Researcher: How does a nanobody grip a site where greasy side chains lie among lysines, glutamates and amides? Covering the first is favorable, while the others need water or a polar partner. That is the problem on FlaR, a DNA topology modulation protein from Bacillales.

The target is: MGGTLNKIHIIGAVGSGKTTLARKLSNSLSLPLYELDNLVWERRKEGDIRRPPELRDAYLNEIIQLDRWIIEGAQHLWVNQSFQRADLMILLDVPYRQRVTQIMKRYVLQKAGMEKAHYTPSLQLLKKMFEWNNDYQNYERESILRMLEPYKNKLQIISSKKETKAFLDATVIPLK

The starting nanobody, numbered sequentially along its chain, is: EVQLVESGGGLVQAGGSLRLSCVASGITRNILFMAWYRQPPGNERDWVATILVDITRYADSVKGRFTVSRDNAKNTLYLQMNSLEPEDTATYYCWDVIREIWGQGTLVTVSS

This is the structural model for those sequences.
Amino acid sequence: MGGTLNKIHIIGAVGSGKTTLARKLSNSLSLPLYELDNLVWERRKEGDIRRPPELRDAYLNEIIQLDRWIIEGAQHLWVNQSFQRADLMILLDVPYRQRVTQIMKRYVLQKAGMEKAHYTPSLQLLKKMFEWNNDYQNYERESILRMLEPYKNKLQIISSKKETKAFLDATVIPLK
Amino acid sequence: EVQLVESGGGLVQAGGSLRLSCVASGITRNILFMAWYRQPPGNERDWVATILVDITRYADSVKGRFTVSRDNAKNTLYLQMNSLEPEDTATYYCWDVIREIWGQGTLVTVSS
């Protein structure tokens, strides 16, 4: 008899597992998934083109007017309207070493063709992902937590793979 | 290190009401995903109710009689129990779904 989780925003640094979580939730809850990277970048064969901020923001505004969505991404500075509209916000705040391991694992799997990639796997891109992950750990994490304070009543912070699994199980299968 | 402490149990006459509380201490994060279980004497622990953000679910045996709620400012989970029956006699436990932590339990005895 309670409400329904229809609008979910997932935030996490590169390597946090946010995309994997988002895909599992999209499947289990039958919610459309919108990845912020696809709003920022137009995907093309010869190279992604960065959308102007006005178009990026308009696209986000169209998505958040819908009744059902999952939005996921590392980006947090231009998405406040999504935070306001969400029924549930998730911050995947997993340890630095776990994020590093996941970045390496994904690179290997993508280079071997065993996992889909939004970007062409290269050593230069891998280095940038480590740099973004370090920036999160050293500079952005506390700023993000402060930014999310107004939404604390609908914010779930998840800090481990064990907690991620418990969360997924709770949203799909009633507790016994 | 999170700890859950239940309170509000006691002896009550059939048809009466009780409100259980579960206070979470040591929390640096919200308690959005919580549940109540109960263990009748000599029996296994049974699911009673779950609260996932604003979504509530109840076991069939308690629907319409029990209400789960949460006060995030106090880090407290509540179970309002109305129209109590002798079959509701049990030790009641709160459960943090994400952290997988049990409380110590509070005994409810419903006399006929």

Modeller: Every structure here is a computed model of the pair, and every outcome is a prediction drawn from it, not a measurement.

Researcher: In the binder's CDR2, T50 only grazes target L175. Does T50M retain, exceed or fall short of the starting design's predicted binding?

Modeller: It retains it. The methionine reaches target P174, but binder V97 loses target L175, so gain and loss may cancel. The start remains the running best.

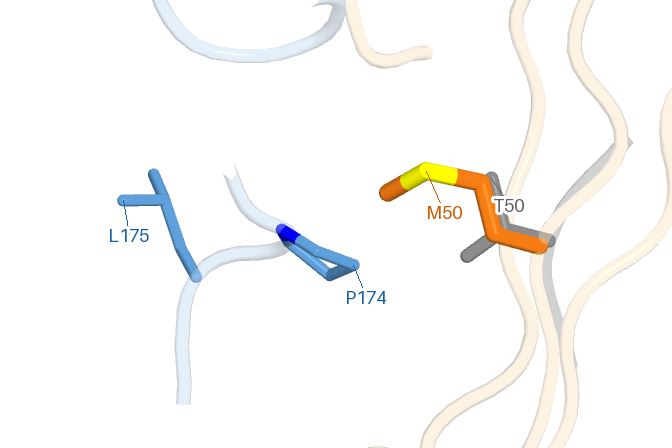
T50M beside target P174 and L175, with the old side chain gray, the new one orange and target residues blue. Throughout, dashed lines are the polar contacts of just the one model drawn; the text counts only contacts that most of the models share.

Researcher: Binder I55, also in CDR2, rests against G3 in the target's N-terminal loop. Is I55V an upgrade?

Modeller: No, more of a predicted sidegrade. Valine meets target T4 instead, apparently trading one small contact for another. I55 stays.

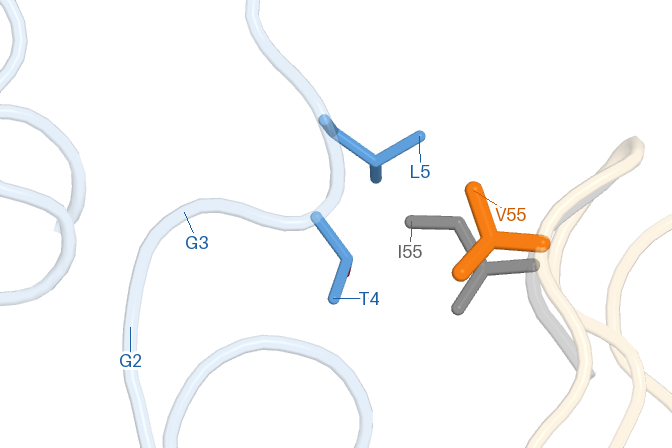
I55V beside target G2, G3, T4 and L5.

Researcher: In CDR3, E100 forms a salt bridge with target K162. With E100H, is modelled binding tightened or loosened?

Modeller: Seemingly neither. Histidine lies against K162 and A166 on the target helix, which suggests the charge pair is replaceable. The edit is set aside.

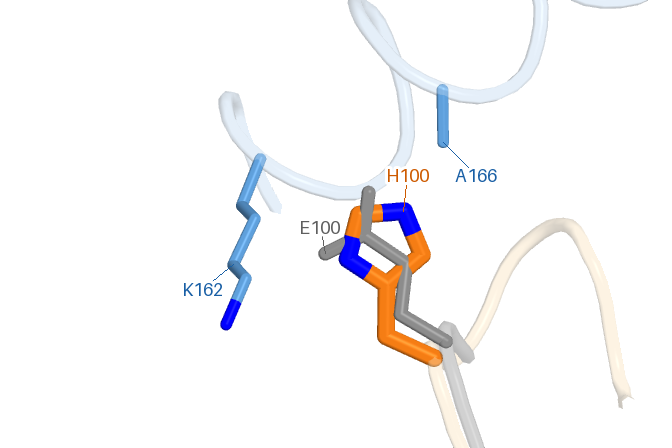
E100H beside target K162 and A166.

Researcher: In CDR1, F33 touches target L88, Q156, F167 and T171. Is F33W likely to hurt the interaction?

Modeller: No, it is predicted to help, and this design becomes the running best. Tryptophan covers target F167, A170 and T171, and its broader ring probably suits that largely nonpolar helix face. Binder N30, L52 and V53 gain contacts with target N153, L5 and K154, respectively. Meanwhile L52 leaves target A170, V97 leaves target L175, and E100 loses its salt bridge.

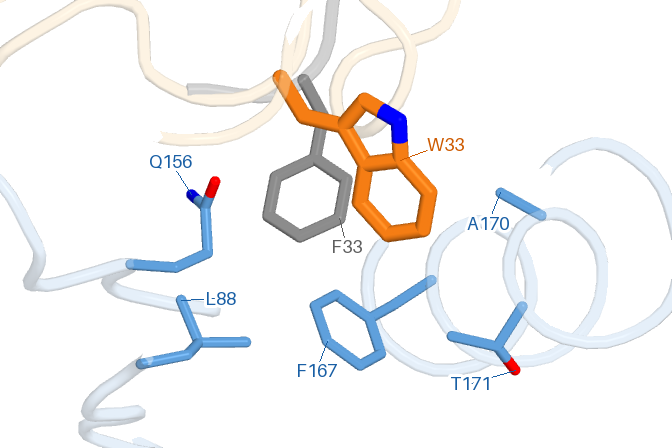
F33W among target L88, Q156, F167, A170 and T171.

Researcher: With W33 now against target F167, A170 and T171, does W33S reduce the binder's predicted affinity?

Modeller: Yes, it reduces it, so W33 stays. Serine hydrogen-bonds to target Q156, but the binder shifts, gaining contacts through W47 and L52 while losing some through N30 and L32. One polar bond seems a poor substitute for a large ring.

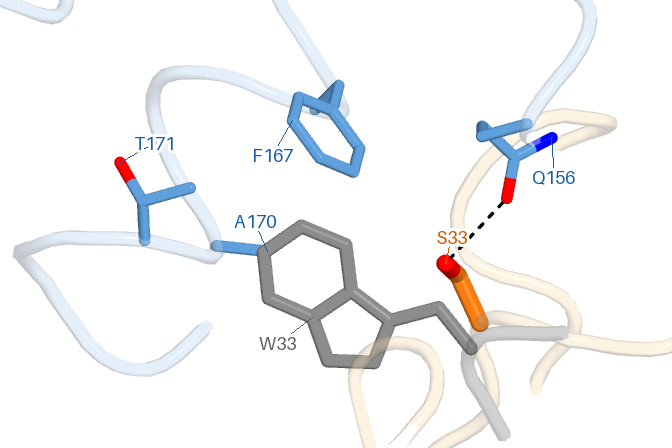
W33S among target Q156, F167, A170 and T171.

Researcher: In CDR3, I98 leans on target E163 and F167. Does I98S match, exceed or fall short of the running best?

Modeller: Its predicted binding falls far short, and I98 stays. No reliable pose emerges, so there are no new contacts to describe. A small polar side chain plausibly leaves target F167 without needed hydrophobic cover.

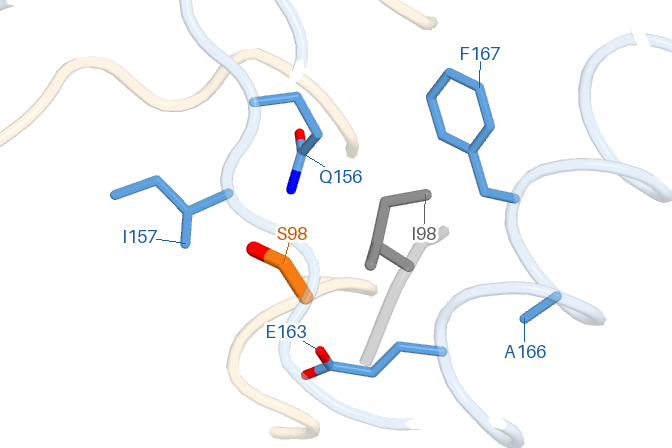
I98S near target Q156, E163, A166 and F167.

Researcher: Its CDR3 neighbor R99 just brushes target E163. Is R99K an upgrade?

Modeller: No, a sidegrade in the predictions, and it is not kept. Lysine makes a salt bridge with E163, but binder N30 loses its hydrogen bonds to target K152 and N153. The new charge pair may be worth little where water competes for it.

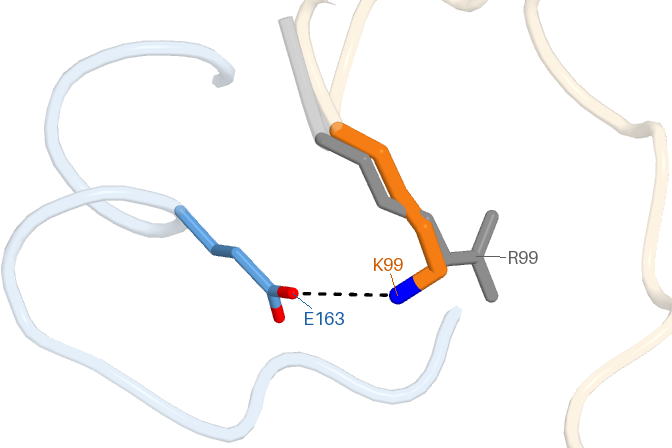
R99K beside target E163.

Researcher: Back in CDR1, W33 covers target F167, A170 and T171. With W33A, is modelled binding tightened or loosened?

Modeller: Greatly loosened, by the look of it, and the binder cannot be placed with confidence. Both alanine and serine do worse than tryptophan, which points to lost ring surface more than to polarity. W33 stays.

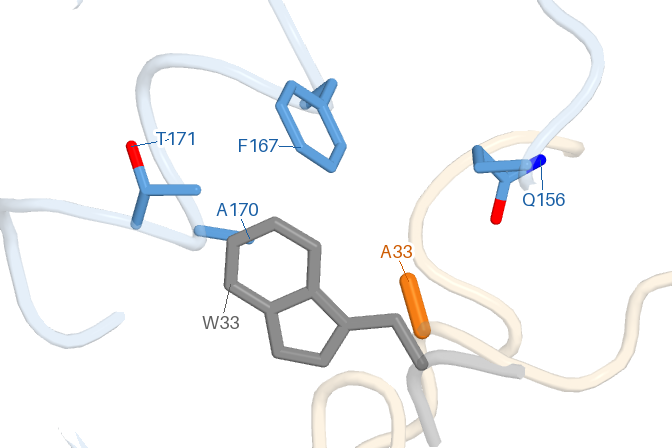
W33A among target Q156, F167, A170 and T171.

Researcher: In the same loop, N30 hydrogen-bonds to target N153 and the backbone of K152. Is N30P likely to hurt the interaction?

Modeller: No, the prediction is that it helps, and it joins the running best. Proline gives up those bonds and only skims both residues, while binder R57 gains a hydrogen bond to the backbone of target G3. The local contacts don't explain the gain. Proline restricts the backbone, so it may hold CDR1 in a suitable shape.

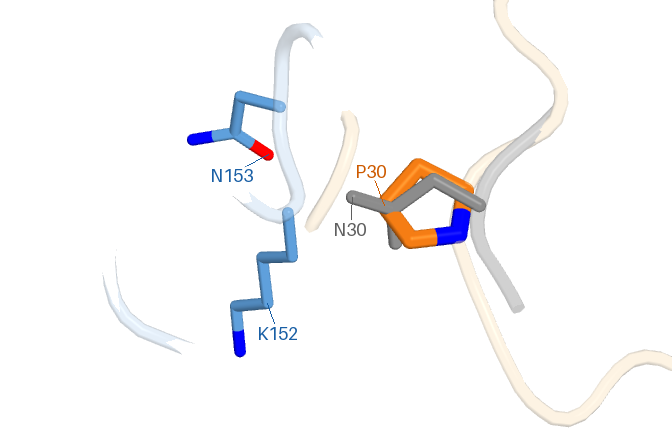
N30P beside target K152 and N153.

Researcher: L32 in CDR1 lies along target N153, K154, L155 and Q156, where a loop becomes a strand. Does L32I reduce predicted affinity?

Modeller: No, it raises it, and the edit is carried forward. Isoleucine touches the same residues. Elsewhere, binder R70 gains a hydrogen bond to the target's N153 backbone and I98 reaches target Q156, while T50 loses target L175. Branching nearer the backbone may seat the binder better.

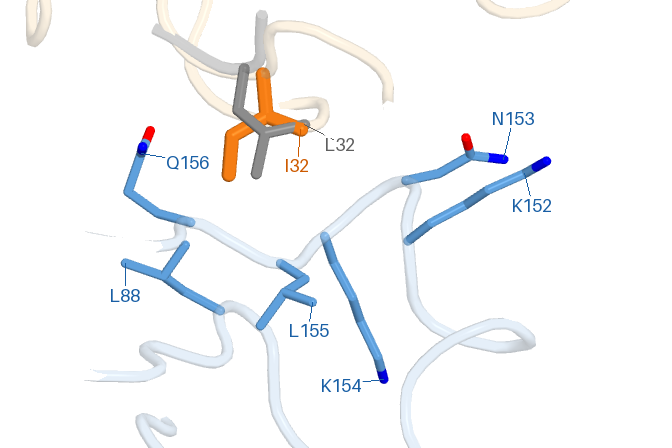
L32I beside target L88 and K152 through Q156.

Researcher: In CDR2, V53 sits against target K154. Does V53R retain, exceed or fall short of the running best's predicted binding?

Modeller: It falls far short, with no trustworthy pose, so V53 stays. Arginine is long and positively charged, so crowding and repulsion from that lysine are both possible causes.

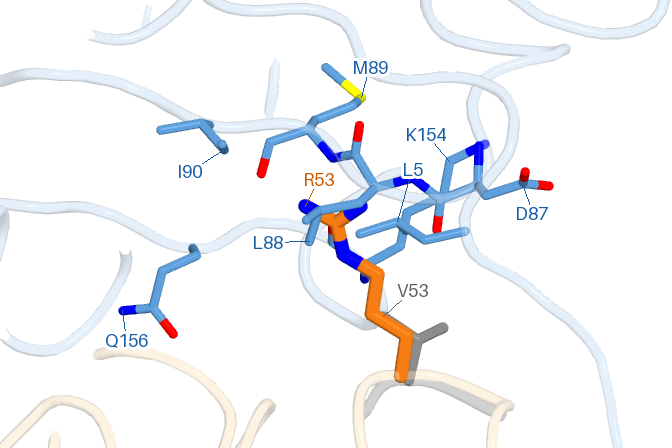
V53R laid onto the earlier design's pose, near target L5, D87, L88, K154 and Q156.

Researcher: In CDR1, R29 currently touches target I157. Is R29F an upgrade?

Modeller: Yes, a predicted upgrade, and the new running best. Phenylalanine keeps I157 and adds target L145, K152 and L155. Those aliphatic side chains, with the lysine's hydrocarbon stem, probably form a patch better suited to a ring than to a charged group.

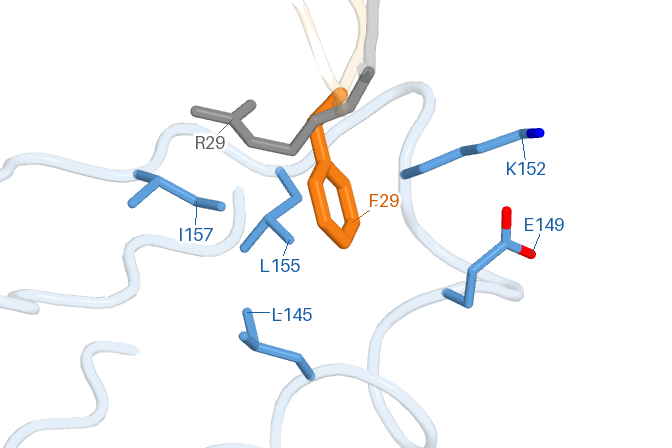
R29F among target L145, E149, K152, L155 and I157.

Researcher: R57 in CDR2 touches target M1 and hydrogen-bonds to the G3 backbone. With R57T, is modelled binding tightened or loosened?

Modeller: Seemingly neither. Threonine loses the bond and hardly reaches M1, so these contacts at the tip of the target chain appear to contribute little. R57 stays.

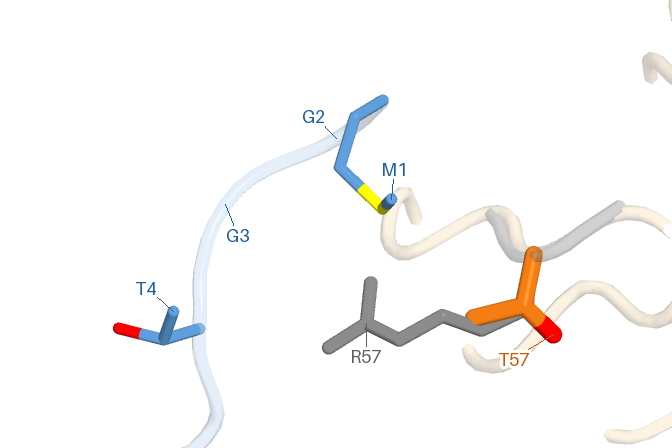
R57T beside target M1 through T4.

Researcher: Binder V53 still rests on target K154. Is V53Y likely to hurt the interaction?

Modeller: Yes, it is predicted to hurt badly, and is dropped. Tyrosine touches target N153 as well as K154, so the contacts alone don't explain the loss. Since neutral tyrosine and charged arginine both fare poorly, bulk is the likelier shared cause.

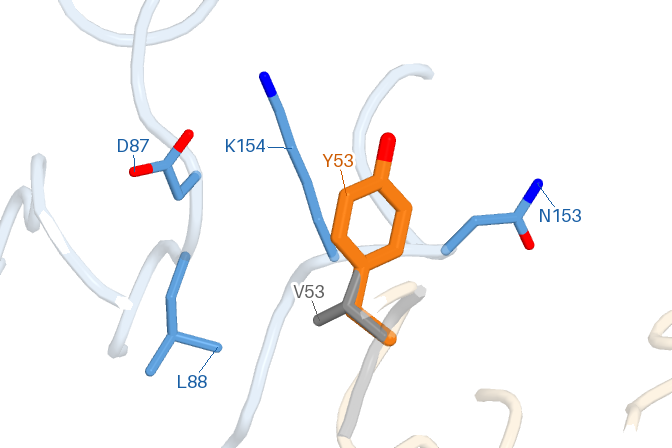
V53Y near target D87, L88, N153 and K154.

Researcher: For that same valine against target K154, does V53T reduce predicted affinity?

Modeller: No, it leaves it about as is. Threonine keeps the K154 contact, and binder R57 picks up target L175. Threonine is shaped much like valine, supporting the idea that size matters more than polarity here. The running best keeps V53.

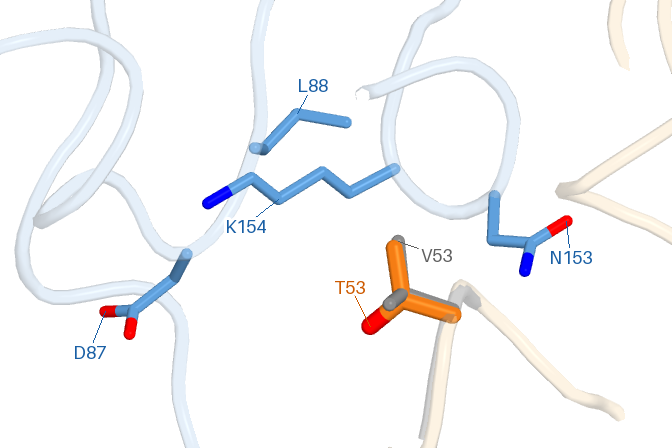
V53T near target D87, L88, N153 and K154.

Researcher: In CDR1, I32 spans target N153 through Q156. Does I32T retain, exceed or fall short of the running best's predicted binding?

Modeller: It falls short, so I32 stays. Threonine touches target K154 and hydrogen-bonds to Q156, but loses N153 and L155. It branches as isoleucine does, so the position seems to need nonpolar surface as well as shape.

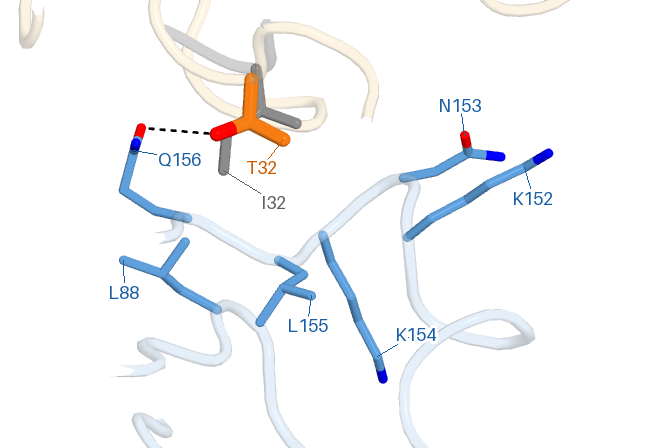
I32T beside target L88 and K152 through Q156.

Researcher: In CDR2, I55 now contacts target G3, T4 and L5. Is I55Q an upgrade?

Modeller: No, a predicted sidegrade, and it is not adopted. Glutamine touches and hydrogen-bonds to target T4, giving up G3 and L5. Taken with valine's result, this suggests a tolerant position.

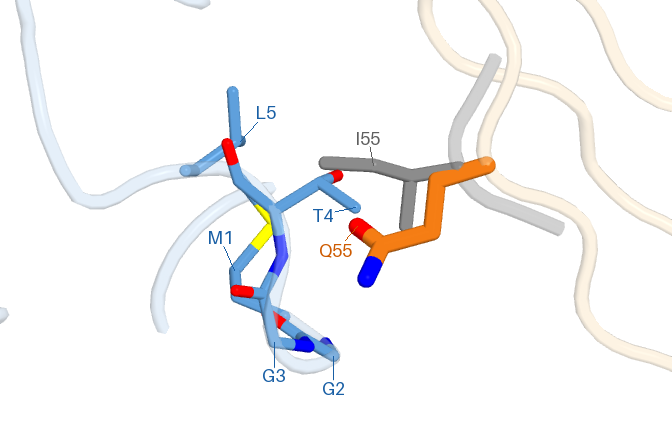
I55Q beside target M1 through L5.

Researcher: Which design is best overall?

Modeller: The one carrying R29F/N30P/L32I/F33W, which has a confidently modelled interface and is predicted to bind far better than the start.

Its sequence is: EVQLVESGGGLVQAGGSLRLSCVASGITFPIIWMAWYRQPPGNERDWVATILVDITRYADSVKGRFTVSRDNAKNTLYLQMNSLEPEDTATYYCWDVIREIWGQGTLVTVSS

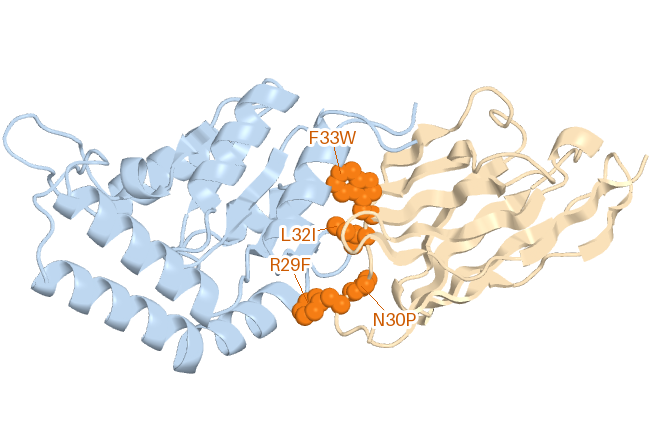
The final complex, with the target pale blue, the binder pale orange and side chains that differ from the start as orange spheres.

Researcher: What does this target want from a binder?

Modeller: The predictions favor well-fitted hydrophobic contact, mainly from CDR1. That means an aromatic ring at binder position 29 against target L145, L155 and I157, isoleucine at 32 along N153 through Q156, and tryptophan at 33 over F167, A170 and T171. They also favor proline at binder position 30, perhaps for loop shape, hydrophobic I98 beside target F167, and a compact valine or threonine at 53.

Binder positions 50, 55, 57, 99 and 100 tolerate the edits tried without gaining from them. The predictions argue against bulk at 53 and against smaller or polar replacements at 32, 33 and 98, even when the replacement offers a hydrogen bond.